Mutating a minibinder against an ArsR/SmtB family transcription factor

The target is an ArsR/SmtB family transcription factor from Pseudonocardiaceae, or possibly one domain of it: MRFLDVVHALSDPLRLGIVAALARTPDVPCGGFDLPVGKSASSRHFRILRESGVVRQWDEGTRRLNTLRKSECDRRFPGLLDLAILEGQPFRVDVTHHSAEASNYSR

The starting design is a 90-residue minibinder: GELKLSKEQRERIAKALRDDRLFKLLQRLAAMVQGEDDEDDDEEYSDEEFFKLASEFIDFLYANGILSDDELRELQEKAEEAREKRRKKQ

In silico complex, binder last:
Amino acid sequence: MRFLDVVHALSDPLRLGIVAALARTPDVPCGGFDLPVGKSASSRHFRILRESGVVRQWDEGTRRLNTLRKSECDRRFPGLLDLAILEGQPFRVDVTHHSAEASNYSR
Amino acid sequence: GELKLSKEQRERIAKALRDDRLFKLLQRLAAMVQGEDDEDDDEEYSDEEFFKLASEFIDFLYANGILSDDELRELQEKAEEAREKRRKKQ
């Protein structure tokens, strides 16, 4: 976990929104985020977060789940992730099952 | 010793990293290291003034073990590249 990689991961409004959303709700599949970007851009954002060490990913069935590596980030860089969570609140990335799958009943 | 931060050091680092202005400065530094500076507003800031403002913070982070030797070297290389880019741009 390198400081500059973590800060770079936290330097995009959408990634800050994802981080803030994961602070509220852990263990979210990549498809469970309501993101205003296409699939390849979304995948890039999650890759950057994972490769920096900010987010832990693991497979559960056919889905890849995400959660913050909060304890490790706080140990390595005290206060940084807390600020990122705060700075991410205005970007309003929601994690709801109805917006990801349940609300899309006609498609 | 590696991550042997005293409680007092942890509080000082946490206070510095929670500063909004320093966070934005760090975001610009990290983007520069990643080569994502073509859409940034670094054209509006003097590179010399930007790196002067950043240098004290970089020194603080390095002295407290937050930045590695390699990361400091990467920042120094990007600073030199930015100076050469400005010279060519006129």

All structures and changes in binding described here are computed predictions, not laboratory measurements.

The site joins the target's N-terminal helix, bearing Phe3, Leu4, Val7 and His8, to the loop around Pro78 and the helix from Leu80 to Glu87. The binder's first helix covers target Pro78, and its second spans both target helices. Binder Leu61, Ile66 and Leu67 gather around target Phe3, while binder Glu36 and Glu74 form salt bridges with target Arg44 and Arg2, respectively. The starting design is the current lead until a variant scores above it.

1. Leu61His/Leu67Tyr gives a large predicted loss. Both leucines rest against target Phe3, and Leu67 also meets target Leu4. The variant cannot be placed reliably, so its contacts are unknown, but polar rings may fit this hydrophobic cluster poorly.

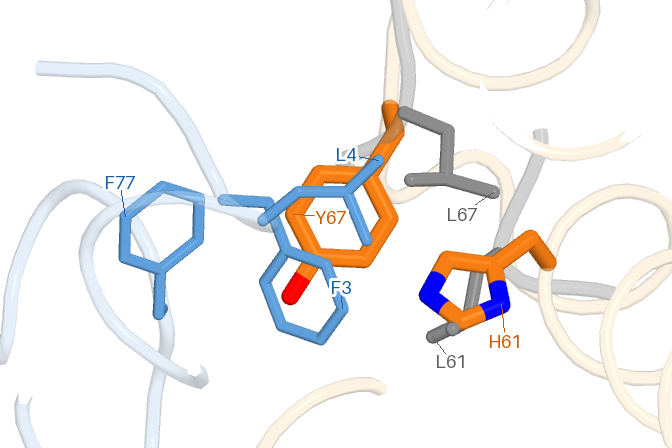
Leu61His/Leu67Tyr is overlaid on the earlier pose near target Phe3, Leu4 and Phe77, with old side chains gray, new ones orange and target residues blue. Dashes in these pictures mark polar contacts in a single prediction; the discussion ignores those that don't recur across predictions.

2. Ile13Tyr/Asp20Arg/Ala30Thr scores below the current lead. The tyrosine adds contact with target Phe77, the arginine replaces a like-charge pairing with a salt bridge to target Glu87, and the threonine reaches target Leu4. However, binder Arg10 loses its hydrogen bond to the target Arg75 backbone, and binder Phe23 and Leu67 part from target Leu80 and Leu4. The added bulk may disturb the existing fit.

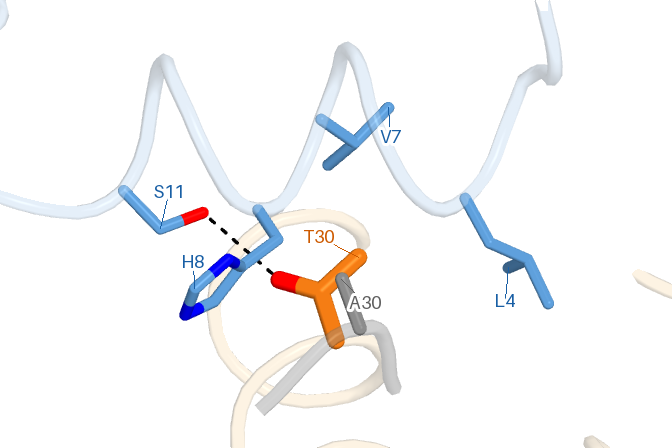
Ala30Thr is shown with target Leu4, Val7, His8 and Ser11.

3. Gln27Lys comes out behind in the prediction. In the binder's second helix, glutamine hydrogen-bonds to the backbone of target Leu10 and touches Ser11, whereas lysine keeps only the Ser11 contact. Exchanging a bonded amide for a charge beside a largely nonpolar surface is a plausible cost.

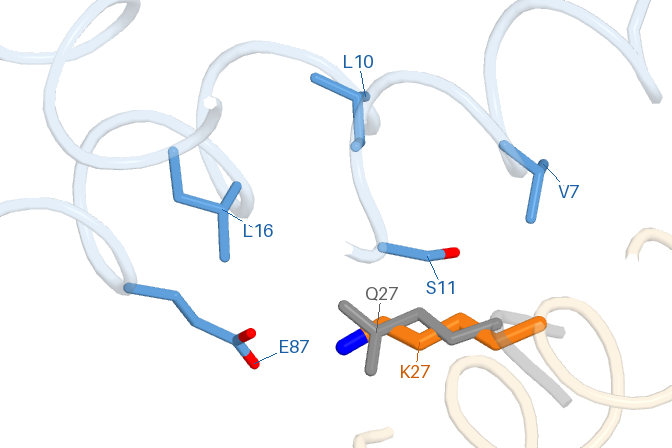
Gln27Lys is shown with target Val7, Leu10, Ser11, Leu16 and Glu87.

4. Ala31Ser/Glu36Val is predicted to be harmless but brings no gain, and is not kept. Neither residue at binder position 31 engages the target steadily. Valine gives up the loop glutamate's hydrogen bond to target His8 and salt bridge to Arg44, which suggests that these links are dispensable.

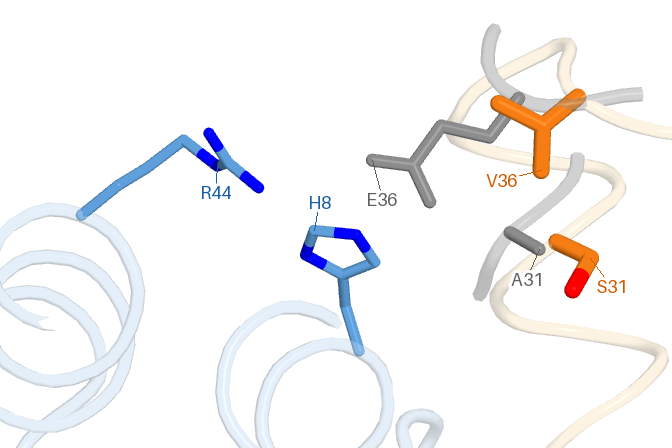
Ala31Ser/Glu36Val appears beside target His8 and Arg44.

5. Arg10Leu/Ile13Leu is predicted to be harmful. Both original residues lie against target Pro78, and the arginine also bonds to the target Arg75 backbone. A leucine side chain cannot supply that bond, although the variant's uncertain placement and the paired mutations leave the cause open.

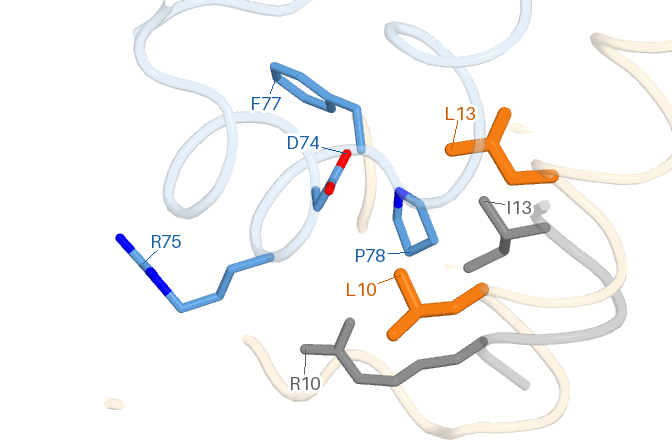
Arg10Leu/Ile13Leu is overlaid on the earlier pose near target Asp74, Arg75, Phe77 and Pro78.

6. Arg18Lys/Glu36Gln produces a predicted loss. Binder Arg18 only grazes target Gly79 and Leu83, and trial 4 shed the contacts of binder Glu36 without penalty. No dependable complex emerges for the variant, and the old contacts do not explain the result.

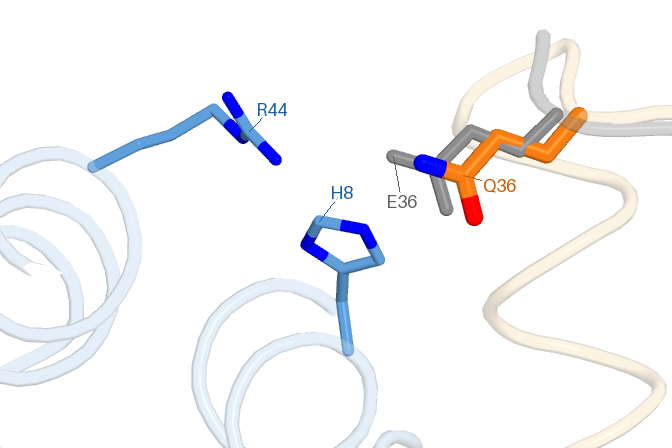
Glu36Gln is shown with target His8 and Arg44.

7. Arg18Ala/Asp20Pro brings a large predicted gain and becomes the current lead. Alanine, like the arginine before it, just brushes target Gly79 and Leu83. Proline removes a negative charge near target Glu87 and may steady the beginning of the second helix, along which binder Phe23 now reaches target Leu10 and binder Leu26 reaches target Val7. Relief of repulsion is a reasonable inference, but neither mutation is tested alone.

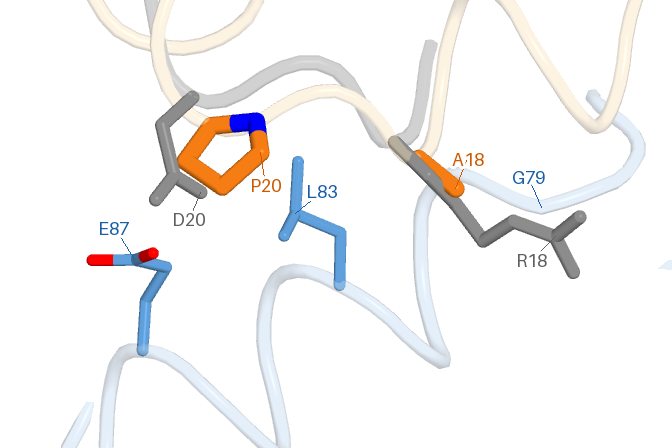
Arg18Ala/Asp20Pro appears with target Gly79, Leu83 and Glu87.

8. Leu5Met scores above the current lead and is carried forward. This loop leucine touched target Pro78 in the starting design but no longer does so steadily after trial 7. Methionine restores the contact, probably because its longer, flexible side chain can reach the proline ring.

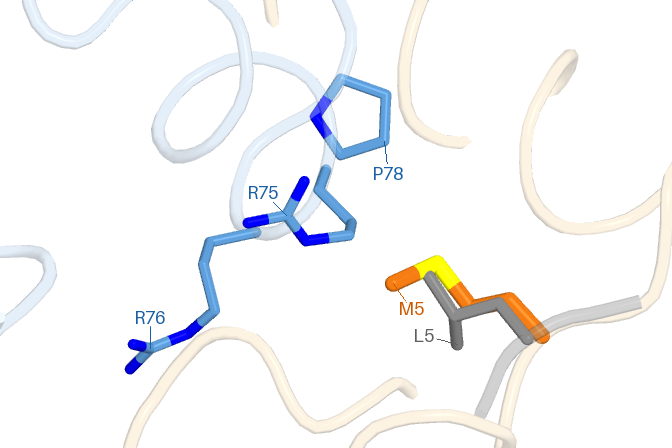
Leu5Met is shown with target Arg75, Arg76 and Pro78.

9. Ala31Arg leaves the prediction about level and is set aside. Where alanine made no lasting contact, arginine hydrogen-bonds to the target Ser11 backbone. Binder Phe23 gains target Ala84 while binder Leu26 loses target Val7, so the changes may cancel.

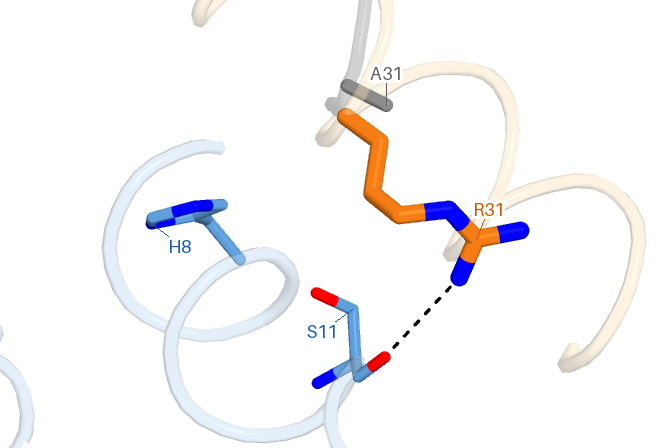
Ala31Arg appears beside target His8 and Ser11.

10. Gln27Thr falls far behind in the prediction. The shorter threonine still touches target Ser11 but lacks the bond to the Leu10 backbone, and binder Glu71 loses its packing against target Phe3. As with lysine, the missing hydrogen bond seems costly in this sequence background.

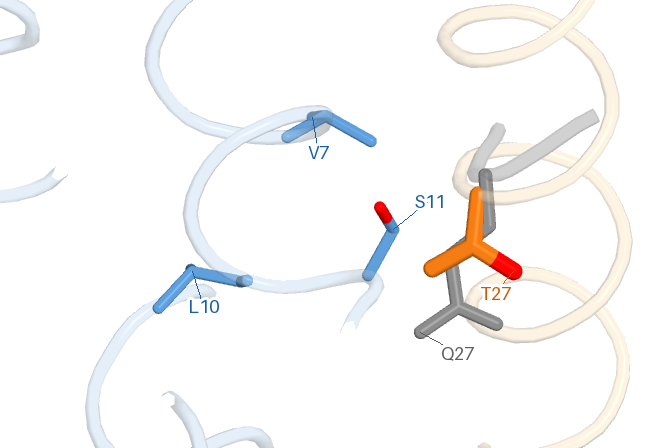
Gln27Thr is shown with target Val7, Leu10 and Ser11.

11. Gln27Thr/Leu29Phe/Asp41Glu scores below the current lead. Threonine again forfeits the backbone bond, though it now meets target Val7 as well as Ser11. Binder positions 29 and 41 have no steady target contact before or after. Elsewhere, binder Phe23 gains target Leu16 and Ala84, but binder Leu17, Leu26 and Leu67 lose contacts along the target's N-terminal helix, which may outweigh the additions.

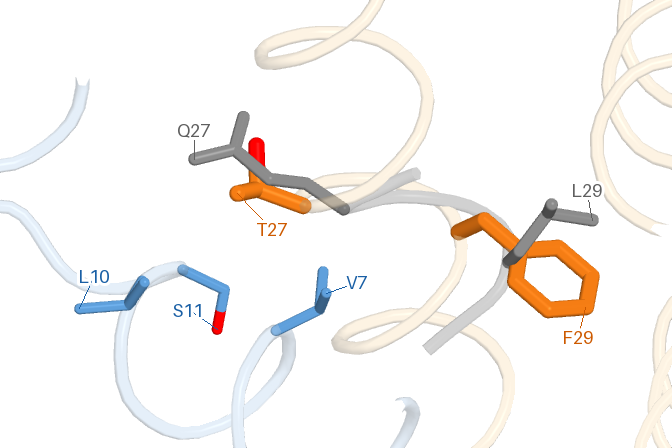
Gln27Thr and Leu29Phe appear with target Val7, Leu10 and Ser11.

12. Ile13Ala/Gln27Thr/Ile66Val comes out ahead in the prediction, and all three mutations enter the current lead. Alanine largely withdraws from target Pro78, valine keeps the contacts with target Phe3 and Phe77, and threonine lies against target Val7 and Ser11. The glutamine's backbone bond is therefore not essential. Smaller side chains at binder positions 13 and 66 may let the binder settle in a way that suits threonine, but the contacts do not establish this or single out either mutation.

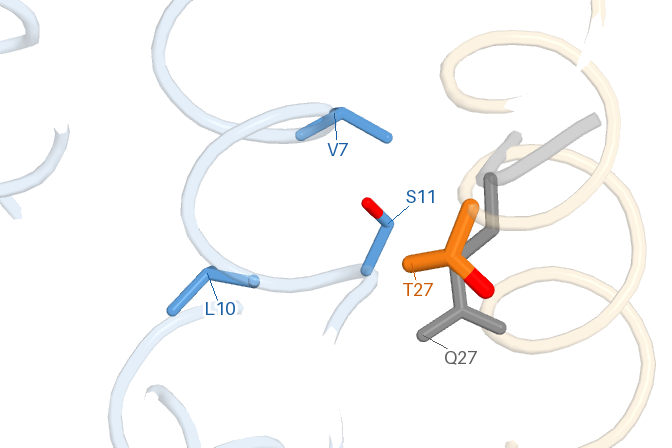
Gln27Thr is drawn beside target Val7, Leu10 and Ser11.

13. Gly1Asn makes no appreciable predicted difference and is not retained. Neither residue at the binder's N terminus holds a target contact, and binder Glu74 slips off target Leu4 without apparent cost.

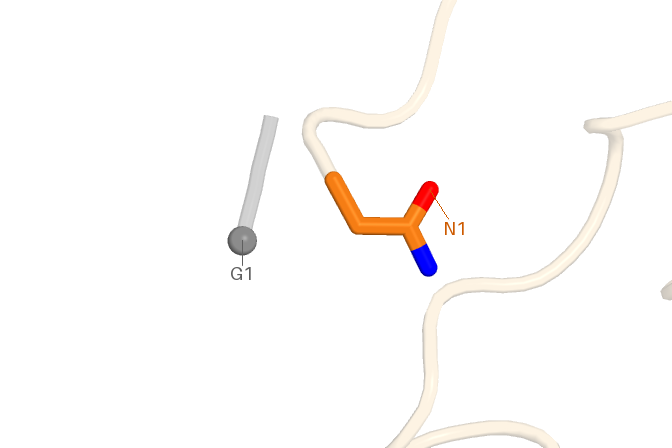
Gly1Asn is shown with the old binder overlaid on the new pose and no target residue near enough to draw.

14. Gly1Asn/Lys78Leu scores far below the current lead. The asparagine again makes no steady contact, and binder Glu74 again leaves target Leu4. Both features were harmless in trial 13, which implicates Lys78Leu in the fourth helix. Leucine sits against target Leu4, which lysine only skimmed, so the contacts offer no clear explanation; the lysine's charge may matter to the binder itself.

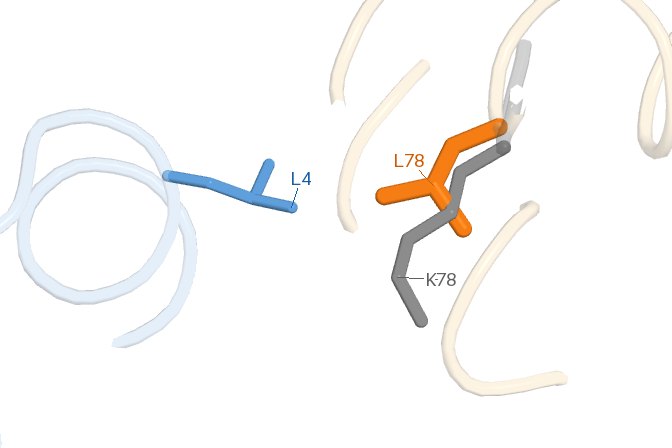
Lys78Leu is shown with target Leu4.

15. Ser6Thr is neutral in the prediction, so the current lead stands. This binder loop position makes no steady target contact with either side chain, and the extra methyl group seems to have little to act on.

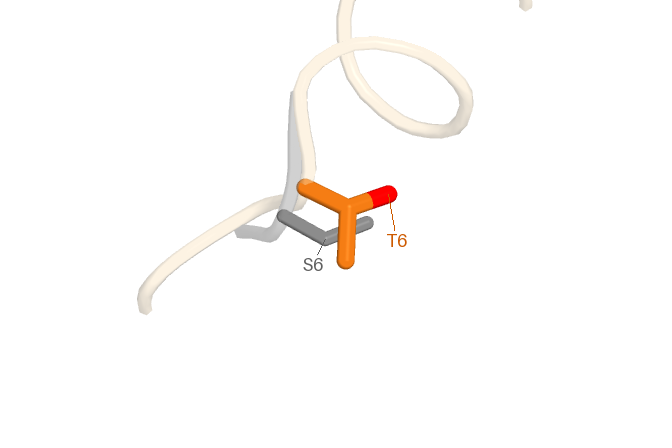
Ser6Thr appears with no target residue near enough to draw.

16. Arg10Lys/Phe23Tyr/Val66Ile ends in a large predicted loss. Lysine loses the arginine's bonds to the backbone of target Asp74 and Arg75, and both it and binder Met5 lose touch with target Pro78. Tyrosine bonds to the target Leu10 backbone but gives up nonpolar contact with Leu10 and Leu16, while isoleucine keeps target Phe77 and loses Phe3. The missing guanidinium group and a hydroxyl among leucines are both plausible causes, but their effects cannot be separated.

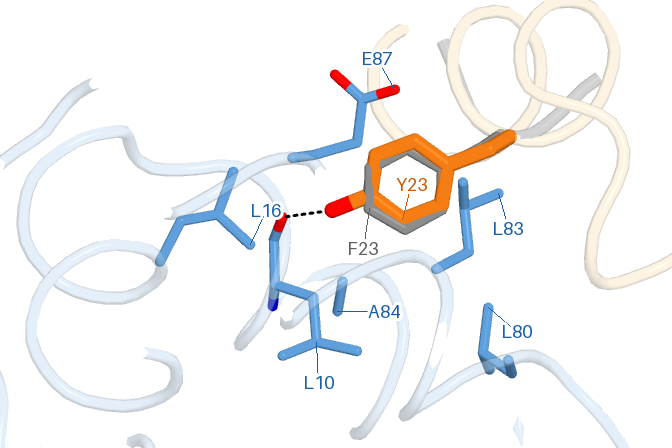
Phe23Tyr is shown among target Leu10, Leu16, Leu80, Leu83, Ala84 and Glu87.

The best design is that of trial 12, carrying Leu5Met/Ile13Ala/Arg18Ala/Asp20Pro/Gln27Thr/Ile66Val. Its interface is confidently predicted and scores far above that of the starting design: GELKMSKEQRERAAKALADPRLFKLLTRLAAMVQGEDDEDDDEEYSDEEFFKLASEFIDFLYANGVLSDDELRELQEKAEEAREKRRKKQ

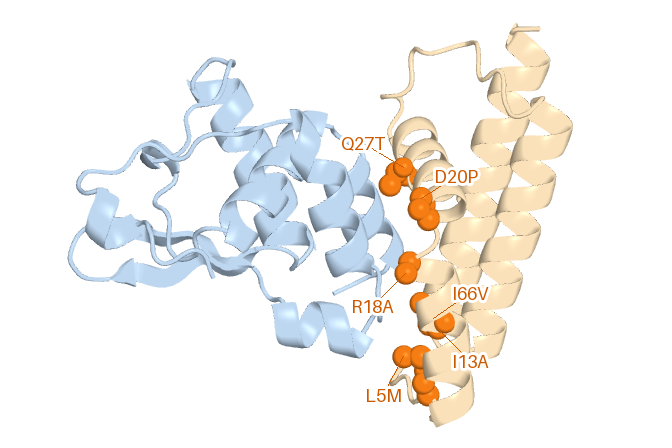
The final complex shows the target in pale blue and the binder in pale orange, with side chains that differ from the start as orange spheres.

The predictions favor a binder that covers the target's nonpolar patches closely. Binder Leu17, Leu26, Leu61, Val66 and Leu67 surround target Phe3 with aliphatic side chains, and binder Phe23 sets a nonpolar ring among target Leu10, Leu16, Leu80 and Leu83. Target Pro78 is served by a flexible methionine at binder position 5 and by an arginine at 10 that also bonds to the nearby backbone.

Other preferences appear only in combination: alanine at binder position 18 with an uncharged proline at 20, near target Glu87, and threonine at 27 with smaller residues at 13 and 66. Without those partners, glutamine is favored at 27. The predictions argue against polar rings around target Phe3, against combinations that replace binder Arg10 or Phe23, and against assuming that an added salt bridge, hydrogen bond or hydrophobic contact will improve the interface as a whole.